# Fitting a nanobody to the helical surface of PrtN

A protein surface that mixes oily and charged side chains sets a binder two competing tasks. Covering nonpolar groups releases ordered water, which is favorable, but covering a charge is costly unless a polar partner replaces the water it loses. The target here, the pyocin activator protein PrtN from Pseudomonadota, presents such a mixture on helices and loops. The binder is a 115-residue nanobody with three variable loops, CDR1, CDR2 and CDR3. All structures and binding effects described here are computed, and none has been measured.

Target sequence: MNTPFLLIAMYDARAVIPIEWVARDFFSHLTAEKLVRKISAGDIALPLVRIEDSARCAKGVALLDLAAYIDRRVEAARKECQQLTGQG

Starting nanobody: QVQLVESGGGLVQAGGSLRLSCAASGFTSPILIMAWYRQAPGKEREWVAAIFAASGRTKYADSVKGRFTISRDNAKNTVYLQMNSLKPEDTAVYYCYVLSDGGYWGQGTQVTVSA

A model of the two together, with the target as the first chain:
């Protein structure tokens, strides 16, 4: 998959992507606050990174974790499609 | 039976313009990102521009900012690359790339910019 390279290019090689950008670009139906809540609740399997060890600090997602999350979702969709359509 | 069909390449003089198209068909999963890459002779393939399907936000390589514009036709699953103020160093094979339930590449279209 070319996902990490694309994300590096699209986010100017930032190691951690601000949660607001992740919501805007990949979860546009959610506010950043709702995205954080879903991650914390375990509904979205995407590690949340805090810049500091403070509950009020800025939050984000490591670029490589975002890439892996996307790749896992893509692979799960492919597997489900194979199960529904069978093998020809 | 995913297909990516590129068009619009050709020969143009420096300072000129070209518009590339990439028509995407056969996708059963949502498209996440559509992008253009290019590869000049003897060089590695390099990213040129991309558009996020969800937000519509675009990003460009520094070498093409202000000259190239990526856009998407919402109804047709077609991505475009408008290339203005072309330079000889823009000469390359241009490839469409689509990220969906996998990564898919077009066949490439040659762009040649003469001095």
């Amino acid at each position: 998959m070319n996902t990490p390279f694309l994300l590096i290019a699209m986010y100017d090689a930032r190691a951690v992507i601000p949660i607001e950008w992740v919501a805007r670009d990949f979860f546009s139906h959610l506010t950043a606050e709702k995205l954080v809540r879903k991650i914390s609740a375990g509904d979205i399997a995407l590690p949340l990174v805090r810049i500091e060890d403070s509950a009020r600090c800025a939050k984000g997602v490591a670029l490589l974790d975002l890439a892996a999350y996307i790749d896992r979702r893509v692979e799960a969709a492919r597997k489900e499609c194979q199960q529904l359509t069978g093998q020809g | 039976q995913v297909q990516l069909v590129e068009s619009g390449g050709g020969l143009v003089q420096a300072g000129g313009s070209l518009r590339l198209s990439c028509a995407a068909s056969g996708f059963t999963s949502p498209i996440l990102i559509m992008a253009w890459y290019r590869q000049a002779p003897g060089k590695e393939r390099e990213w040129v521009a991309a558009i996020f399907a969800a937000s519509g936000r675009t990003k460009y390589a520094d070498s093409v900012k202000g000259r190239f514009t990526i856009s998407r036709d919402n109804a047709k699953n077609t991505v475009y690359l408008q290339m203005n103020s072309l330079k000889p160093e823009d000469t390359a094979v241009y490839y469409c790339y689509v990220l969906s339930d996998g990564g898919y590449w077009g066949q490439g279209t040659q762009v040649t910019v003469s001095a």

Residues are numbered sequentially along each chain, without an antibody numbering scheme. A script chooses the edits, all in the binder, and each candidate is built on and compared with the running best. At first this is the starting design, which cannot be placed on PrtN with confidence, so none of its residues has a known partner.

## CDR2 and its neighbors

Candidate 1 carries F52H, exchanging a nonpolar ring in CDR2 for a smaller, polar one. It ranks worse than the start. Its position on the target is just as uncertain, so no contact explains the result.

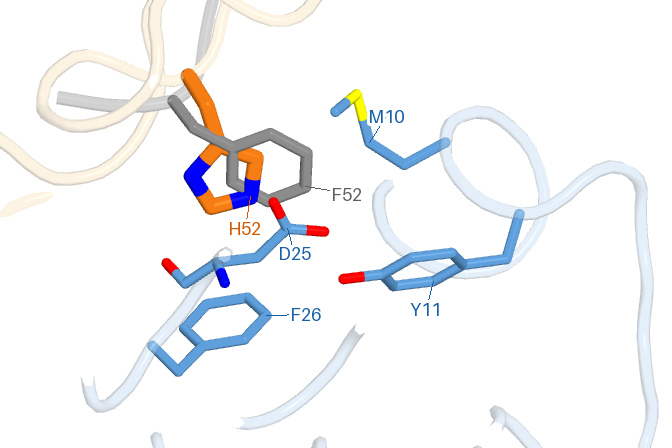
F52H near target M10, Y11, D25 and F26, with the old side chain gray, the new one orange and target residues blue. Here and below, any dashes link polar atoms that lie close in one sampled model; a bond that most other predictions lack is treated as absent in the text.

Candidate 2 pairs R57L, which removes a positive charge from CDR2, with L99M, a more flexible nonpolar residue in CDR3. The pair is expected to hurt. No reliable binding mode emerges, and the two effects cannot be separated.

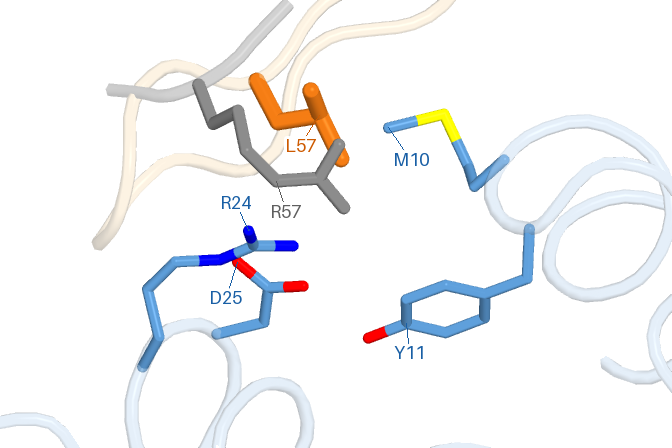
R57L with target M10, Y11, R24 and D25.

In candidate 3, A50L adds bulk to CDR2, R57G removes a side chain there, and D101E lengthens an acid in CDR3. A weaker binder is expected, again without a trustworthy placement.

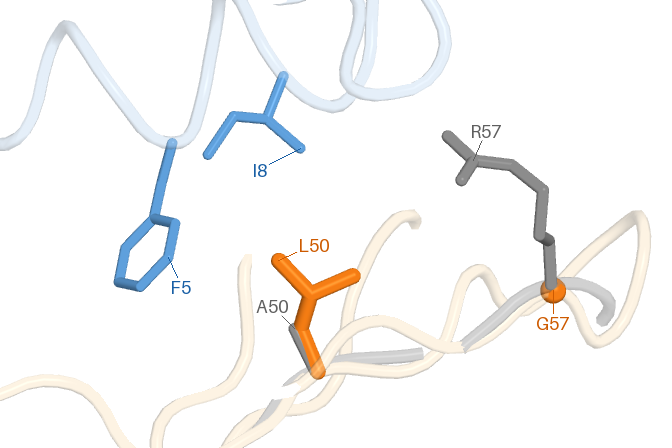
A50L and R57G near target F5 and I8, with the old binder laid onto the new pose.

Candidate 4 replaces a small CDR2 hydroxyl with a long, positive side chain through S55R. It ranks worse, and the model gives the arginine no dependable partner.

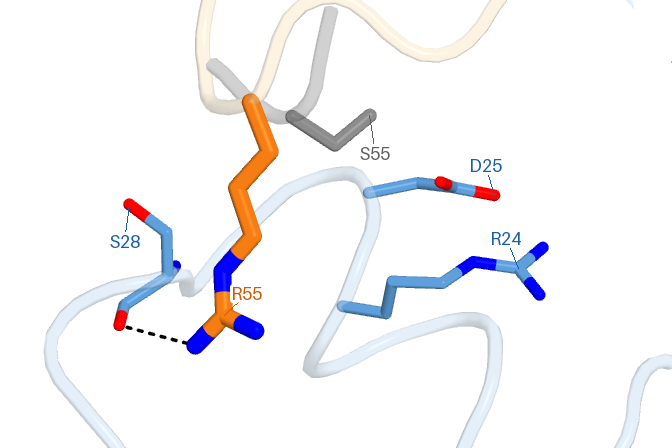
S55R beside target R24, D25 and S28.

Candidate 5 combines F52V in CDR2 with G102R and G103R, which turn flexible CDR3 glycines into charged residues. These edits are expected to hurt. With the complex unresolved, neither the smaller side chain nor the added charge can be singled out.

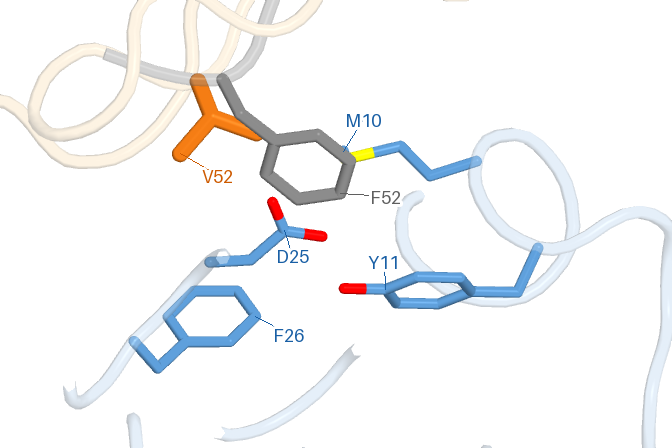
F52V with target M10, Y11, D25 and F26.

Candidate 6 is conservative in its chemistry: L32V and I33V shorten nonpolar side chains in CDR1, while R57K keeps the charge in CDR2. It ranks below the start, for reasons its uncertain placement cannot reveal.

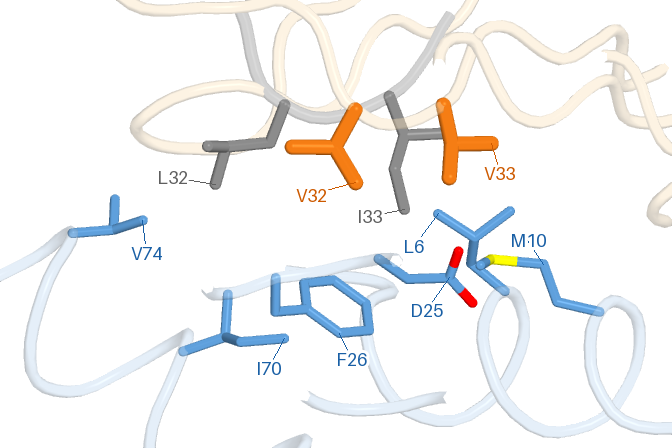
L32V and I33V near target L6, M10, F26, I70 and V74.

## CDR3 and the loops beside it

Candidate 7 makes L99N, putting a polar amide in place of a CDR3 leucine. It is expected to be a weaker binder. Lost nonpolar surface could be responsible, but there is no settled interface against which to check this.

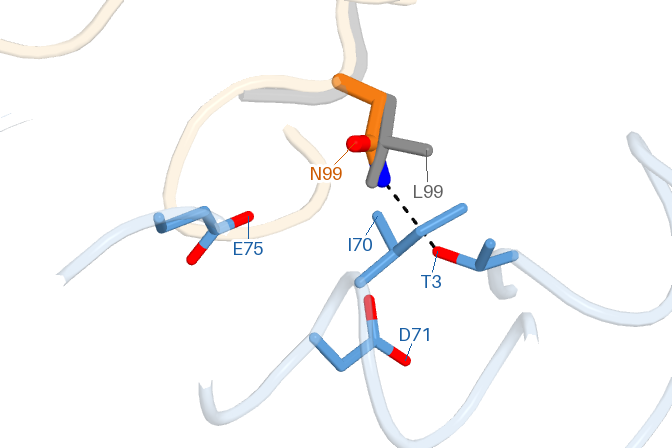
L99N near target T3, I70, D71 and E75, with the old binder laid onto the new pose.

Candidate 8 brings together L32M in CDR1 with D101S and G102L, which make CDR3 less acidic and more hydrophobic. It ranks worse, and how it would meet PrtN remains unclear.

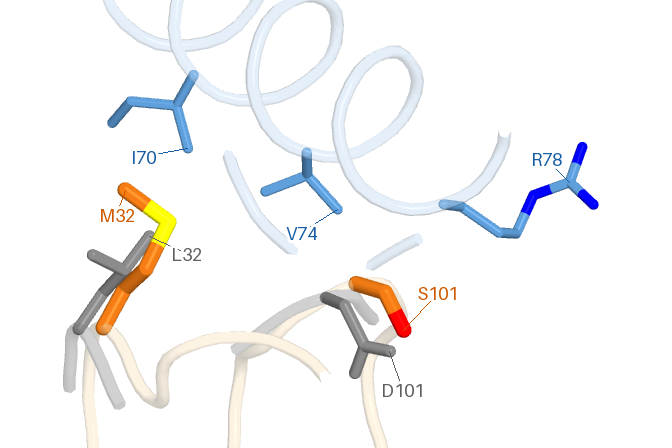
D101S and L32M with target I70, V74 and R78.

In candidate 9, R57H puts a short, mostly neutral ring in CDR2 and S100T adds a methyl group to CDR3. Together they are expected to hurt, with no credible contacts to say why.

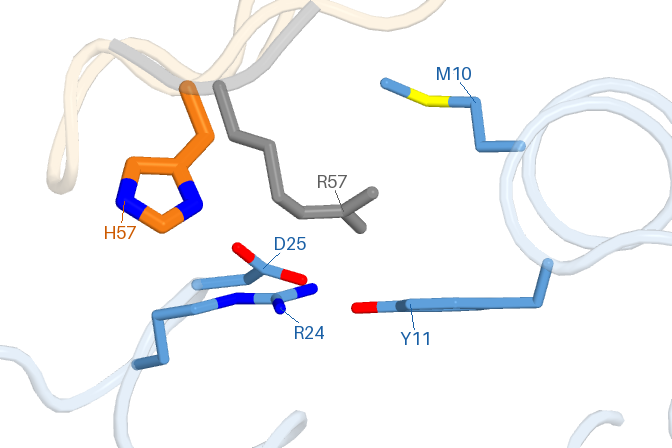
R57H with target M10, Y11, R24 and D25.

Candidate 10 moves a positive charge along CDR2 by combining S55K with R57Y. The rearranged loop ranks worse and finds no definite seat on the target.

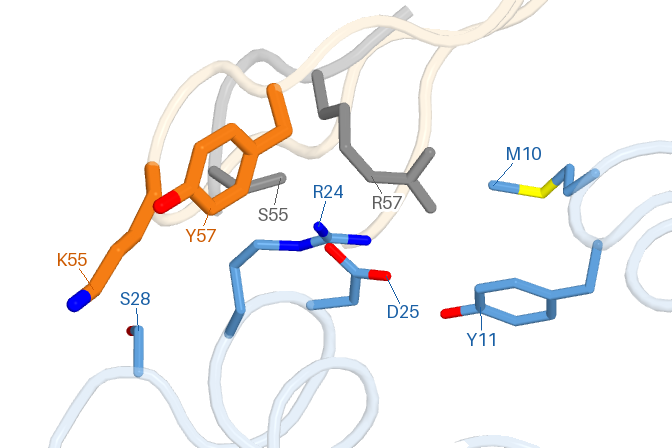
S55K and R57Y near target M10, Y11, R24, D25 and S28.

Candidate 11 introduces large aromatic residues, K59Y in CDR2 and L99W in CDR3. It is expected to bind more weakly, and the extra ring surface yields no convincing complex.

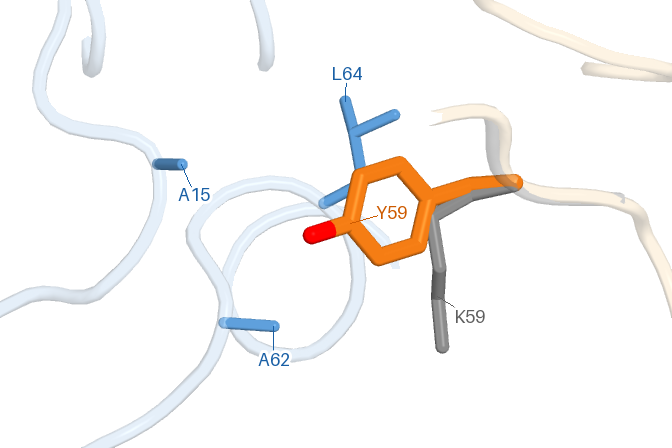
K59Y near target A15, A62 and L64, with the old binder laid onto the new pose.

## The middle of CDR2 and its surroundings

Candidate 12 removes a ring from CDR2 with F52G and adds one to CDR3 with L99F. It ranks worse, with its placement still undetermined. The starting design remains the running best.

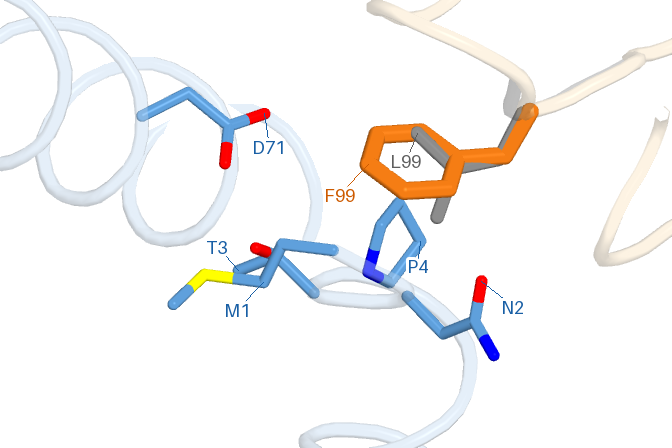
L99F near target M1, N2, T3, P4 and D71, with the old binder laid onto the new pose.

Candidate 13 makes A54M, extending a CDR2 methyl group with no known partner into a long, flexible, nonpolar side chain. It ranks far better and becomes the running best. The nanobody now takes up a confident position, with its M54 lying against target D25, F26 and S28, where a helix gives way to a loop. Methionine probably reaches surface that alanine cannot, and its flexibility would let it follow that uneven contour. Because the edit stands alone, the gain belongs to it.

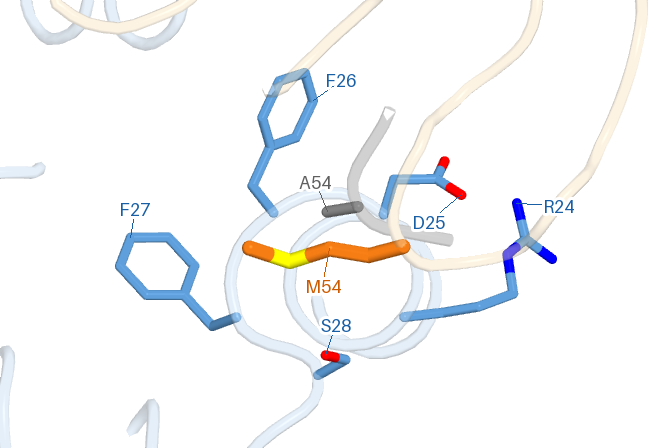
A54M with target R24, D25, F26, F27 and S28.

Candidate 14 combines A35P in CDR1 with S55D in CDR2. In the running best, the binder's A35 only grazes target L6, while its S55 rests against target R24 and D25 and hydrogen-bonds to D25. The candidate is expected to be a much weaker binder. The model can no longer place it reliably. An aspartate beside target D25 would replace a hydrogen bond with charge repulsion, and proline could distort the binder's backbone, so either edit may be responsible.

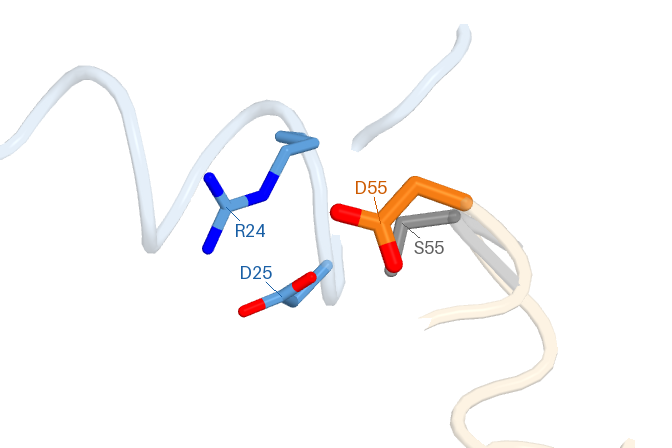
S55D beside target R24 and D25, with the variant laid onto the earlier design's pose.

Candidate 15 carries L32G and I51M. The binder's L32 packs against target F26, and its I51 makes only glancing contact with target M10. This pair ranks far worse. Glycine keeps no steady contact, and the new methionine is as marginal as the isoleucine was. Binder I33 also leaves target M10, although binder D101 gains contact with target V74. The likeliest cost is thinner nonpolar cover over target F26 and M10, though neither edit is tested alone.

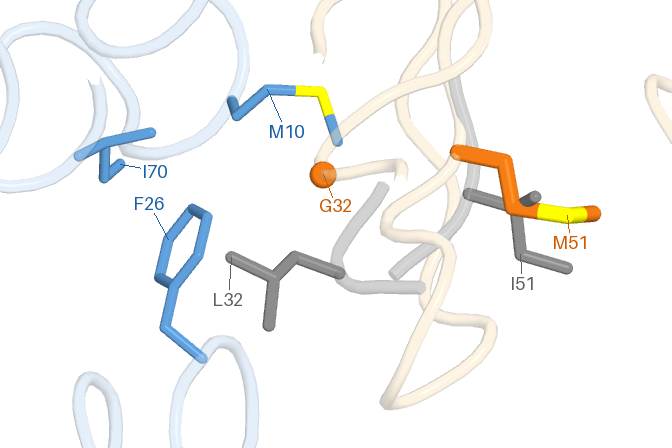
L32G and I51M with target M10, F26 and I70.

Candidate 16 makes F52I, S100G and Y104R. The binder's F52 lies against target M10, Y11, D25 and F26, its S100 just brushes target V74, and its Y104 has no consistent partner. The combination is expected to help, and all three edits are carried forward with A54M.

The smaller I52 keeps target M10 and D25, G100 lightly touches target V74 and A77, and R104 sits near target R78, a pairing of like charges that should be unfavorable. Elsewhere, binder R57 gains packing against target M10 and a hydrogen bond to its backbone, and binder W47 reaches target F5, while binder I33 and A50 lose M10. The gain may come from this reseating of the nanobody, but no single edit can be credited.

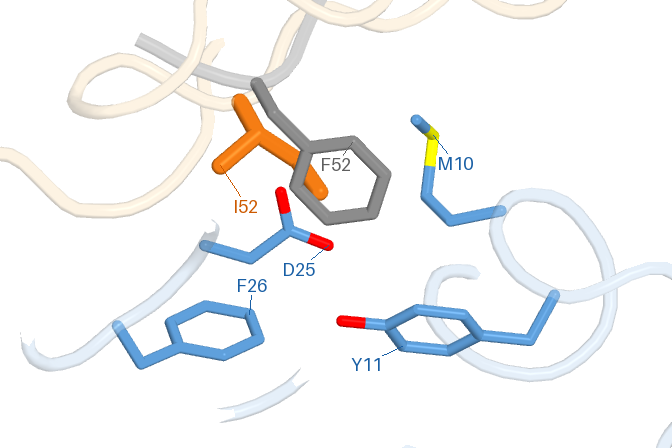
F52I with target M10, Y11, D25 and F26.

## The CDR2 flank and the CDR3 contact

Candidate 17 makes R57Y alone. In the running best, this arginine packs against target M10 and R24, hydrogen-bonds to the M10 backbone and forms a salt bridge with target D25, despite the like charge of R24 nearby. The edit is expected to hurt greatly.

Tyrosine preserves the packing and the backbone hydrogen bond but cannot form the salt bridge. Binder I33 and A50 regain target M10, while binder W47, L99 and D101 lose target F5, I70 and A77, respectively. The charge pair with D25 appears to be worth more than relief from R24, and the rigid ring may also shift the whole binder.

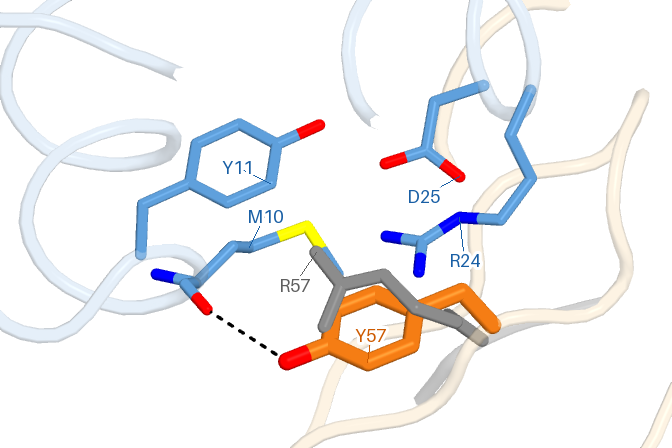
R57Y with target M10, Y11, R24 and D25.

Candidate 18 puts a neutral, flexible amide in place of the same salt-bridging arginine with R57Q. It ranks worse. Glutamine retains only the packing against target R24. Binder Y37 picks up target L6, and binder D101 loses target A77. Both replacements forfeit the salt bridge, which suggests that it matters. Yet glutamine keeps less of arginine's contacts than tyrosine and suffers less, so local contacts do not explain the size of the penalties.

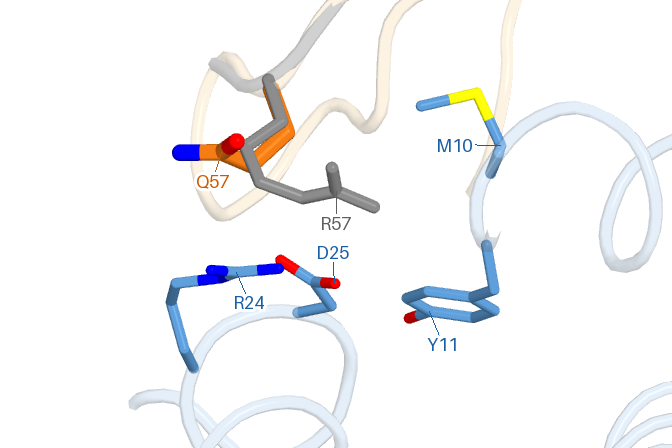
R57Q with target M10, Y11, R24 and D25.

Candidate 19 pairs T58A in CDR2 with D101Q in CDR3. The binder's T58 scarcely meets target M10, and its D101 packs against target A77. The result is expected to be a stronger binder, and both edits are kept.

A58 remains peripheral, whereas Q101 extends along the target helix over A77, R78 and C81. Binder Q1 gains target Q87, and binder L99 loses target I70. Glutamine is longer than aspartate and, being neutral, cheaper to bury, which plausibly suits this partly nonpolar stretch. That remains an inference, since T58A accompanies it.

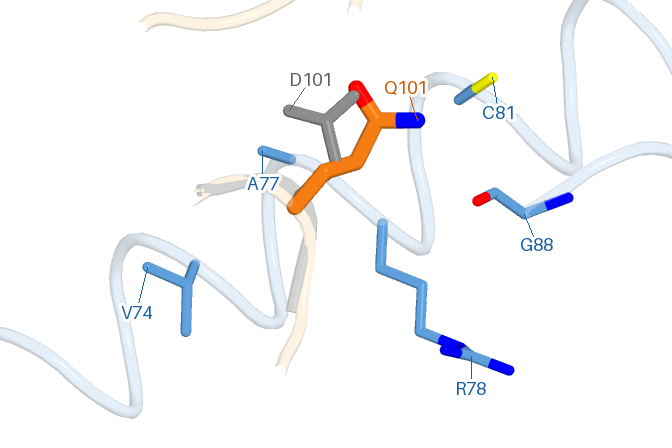
D101Q with target V74, A77, R78, C81 and G88.

## The interface as a whole

Candidate 19 is the best design overall. It carries F52I, A54M, T58A, S100G, D101Q and Y104R, ranks far better than the start and has a confidently predicted interface.

Final nanobody: QVQLVESGGGLVQAGGSLRLSCAASGFTSPILIMAWYRQAPGKEREWVAAIIAMSGRAKYADSVKGRFTISRDNAKNTVYLQMNSLKPEDTAVYYCYVLGQGGRWGQGTQVTVSA

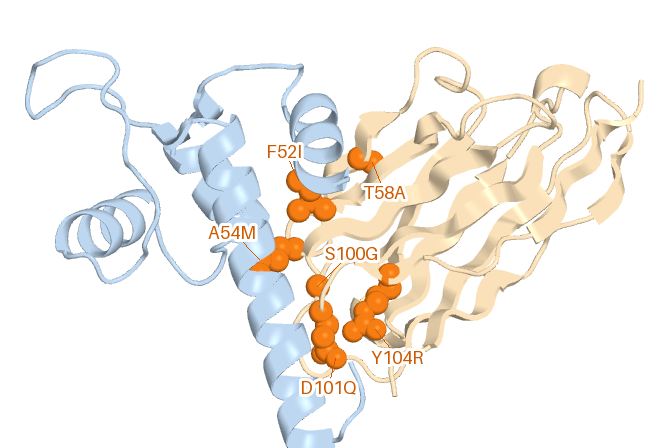
The whole final complex, with the target pale blue, the binder pale orange and the side chains that differ from the start as orange spheres.

The predictions favor a binder whose CDR2 surrounds target D25. The clearest preferences are a long, flexible, nonpolar side chain at binder position 54, reaching target D25, F26 and S28, and arginine at 57, pairing with D25 and hydrogen-bonding to the backbone of target M10. A small hydrogen-bonding residue suits position 55. Binder I52 packs against target M10 and D25, and binder K59 adds a salt bridge to target D12.

Around this center, the modelled interface relies on hydrophobic cover: binder I33 on target L6 and F26, W47 on A9, Y97 on N2 and L6, and L99 on T3 and V74. Along the target's last helix, the favored design has a neutral glutamine at binder position 101 and a backbone hydrogen bond from binder G102 to target V74. At the rim, binder Q1 and R104 hydrogen-bond to target Q87 and the G88 backbone, respectively.

The predictions argue most directly against replacing binder R57 with tyrosine or glutamine. With less certainty, because the edits come in pairs or lack a reliable pose, they also disfavor a charged residue at 55, proline at 35, glycine at 32 and a polar or bulky aromatic residue at 99.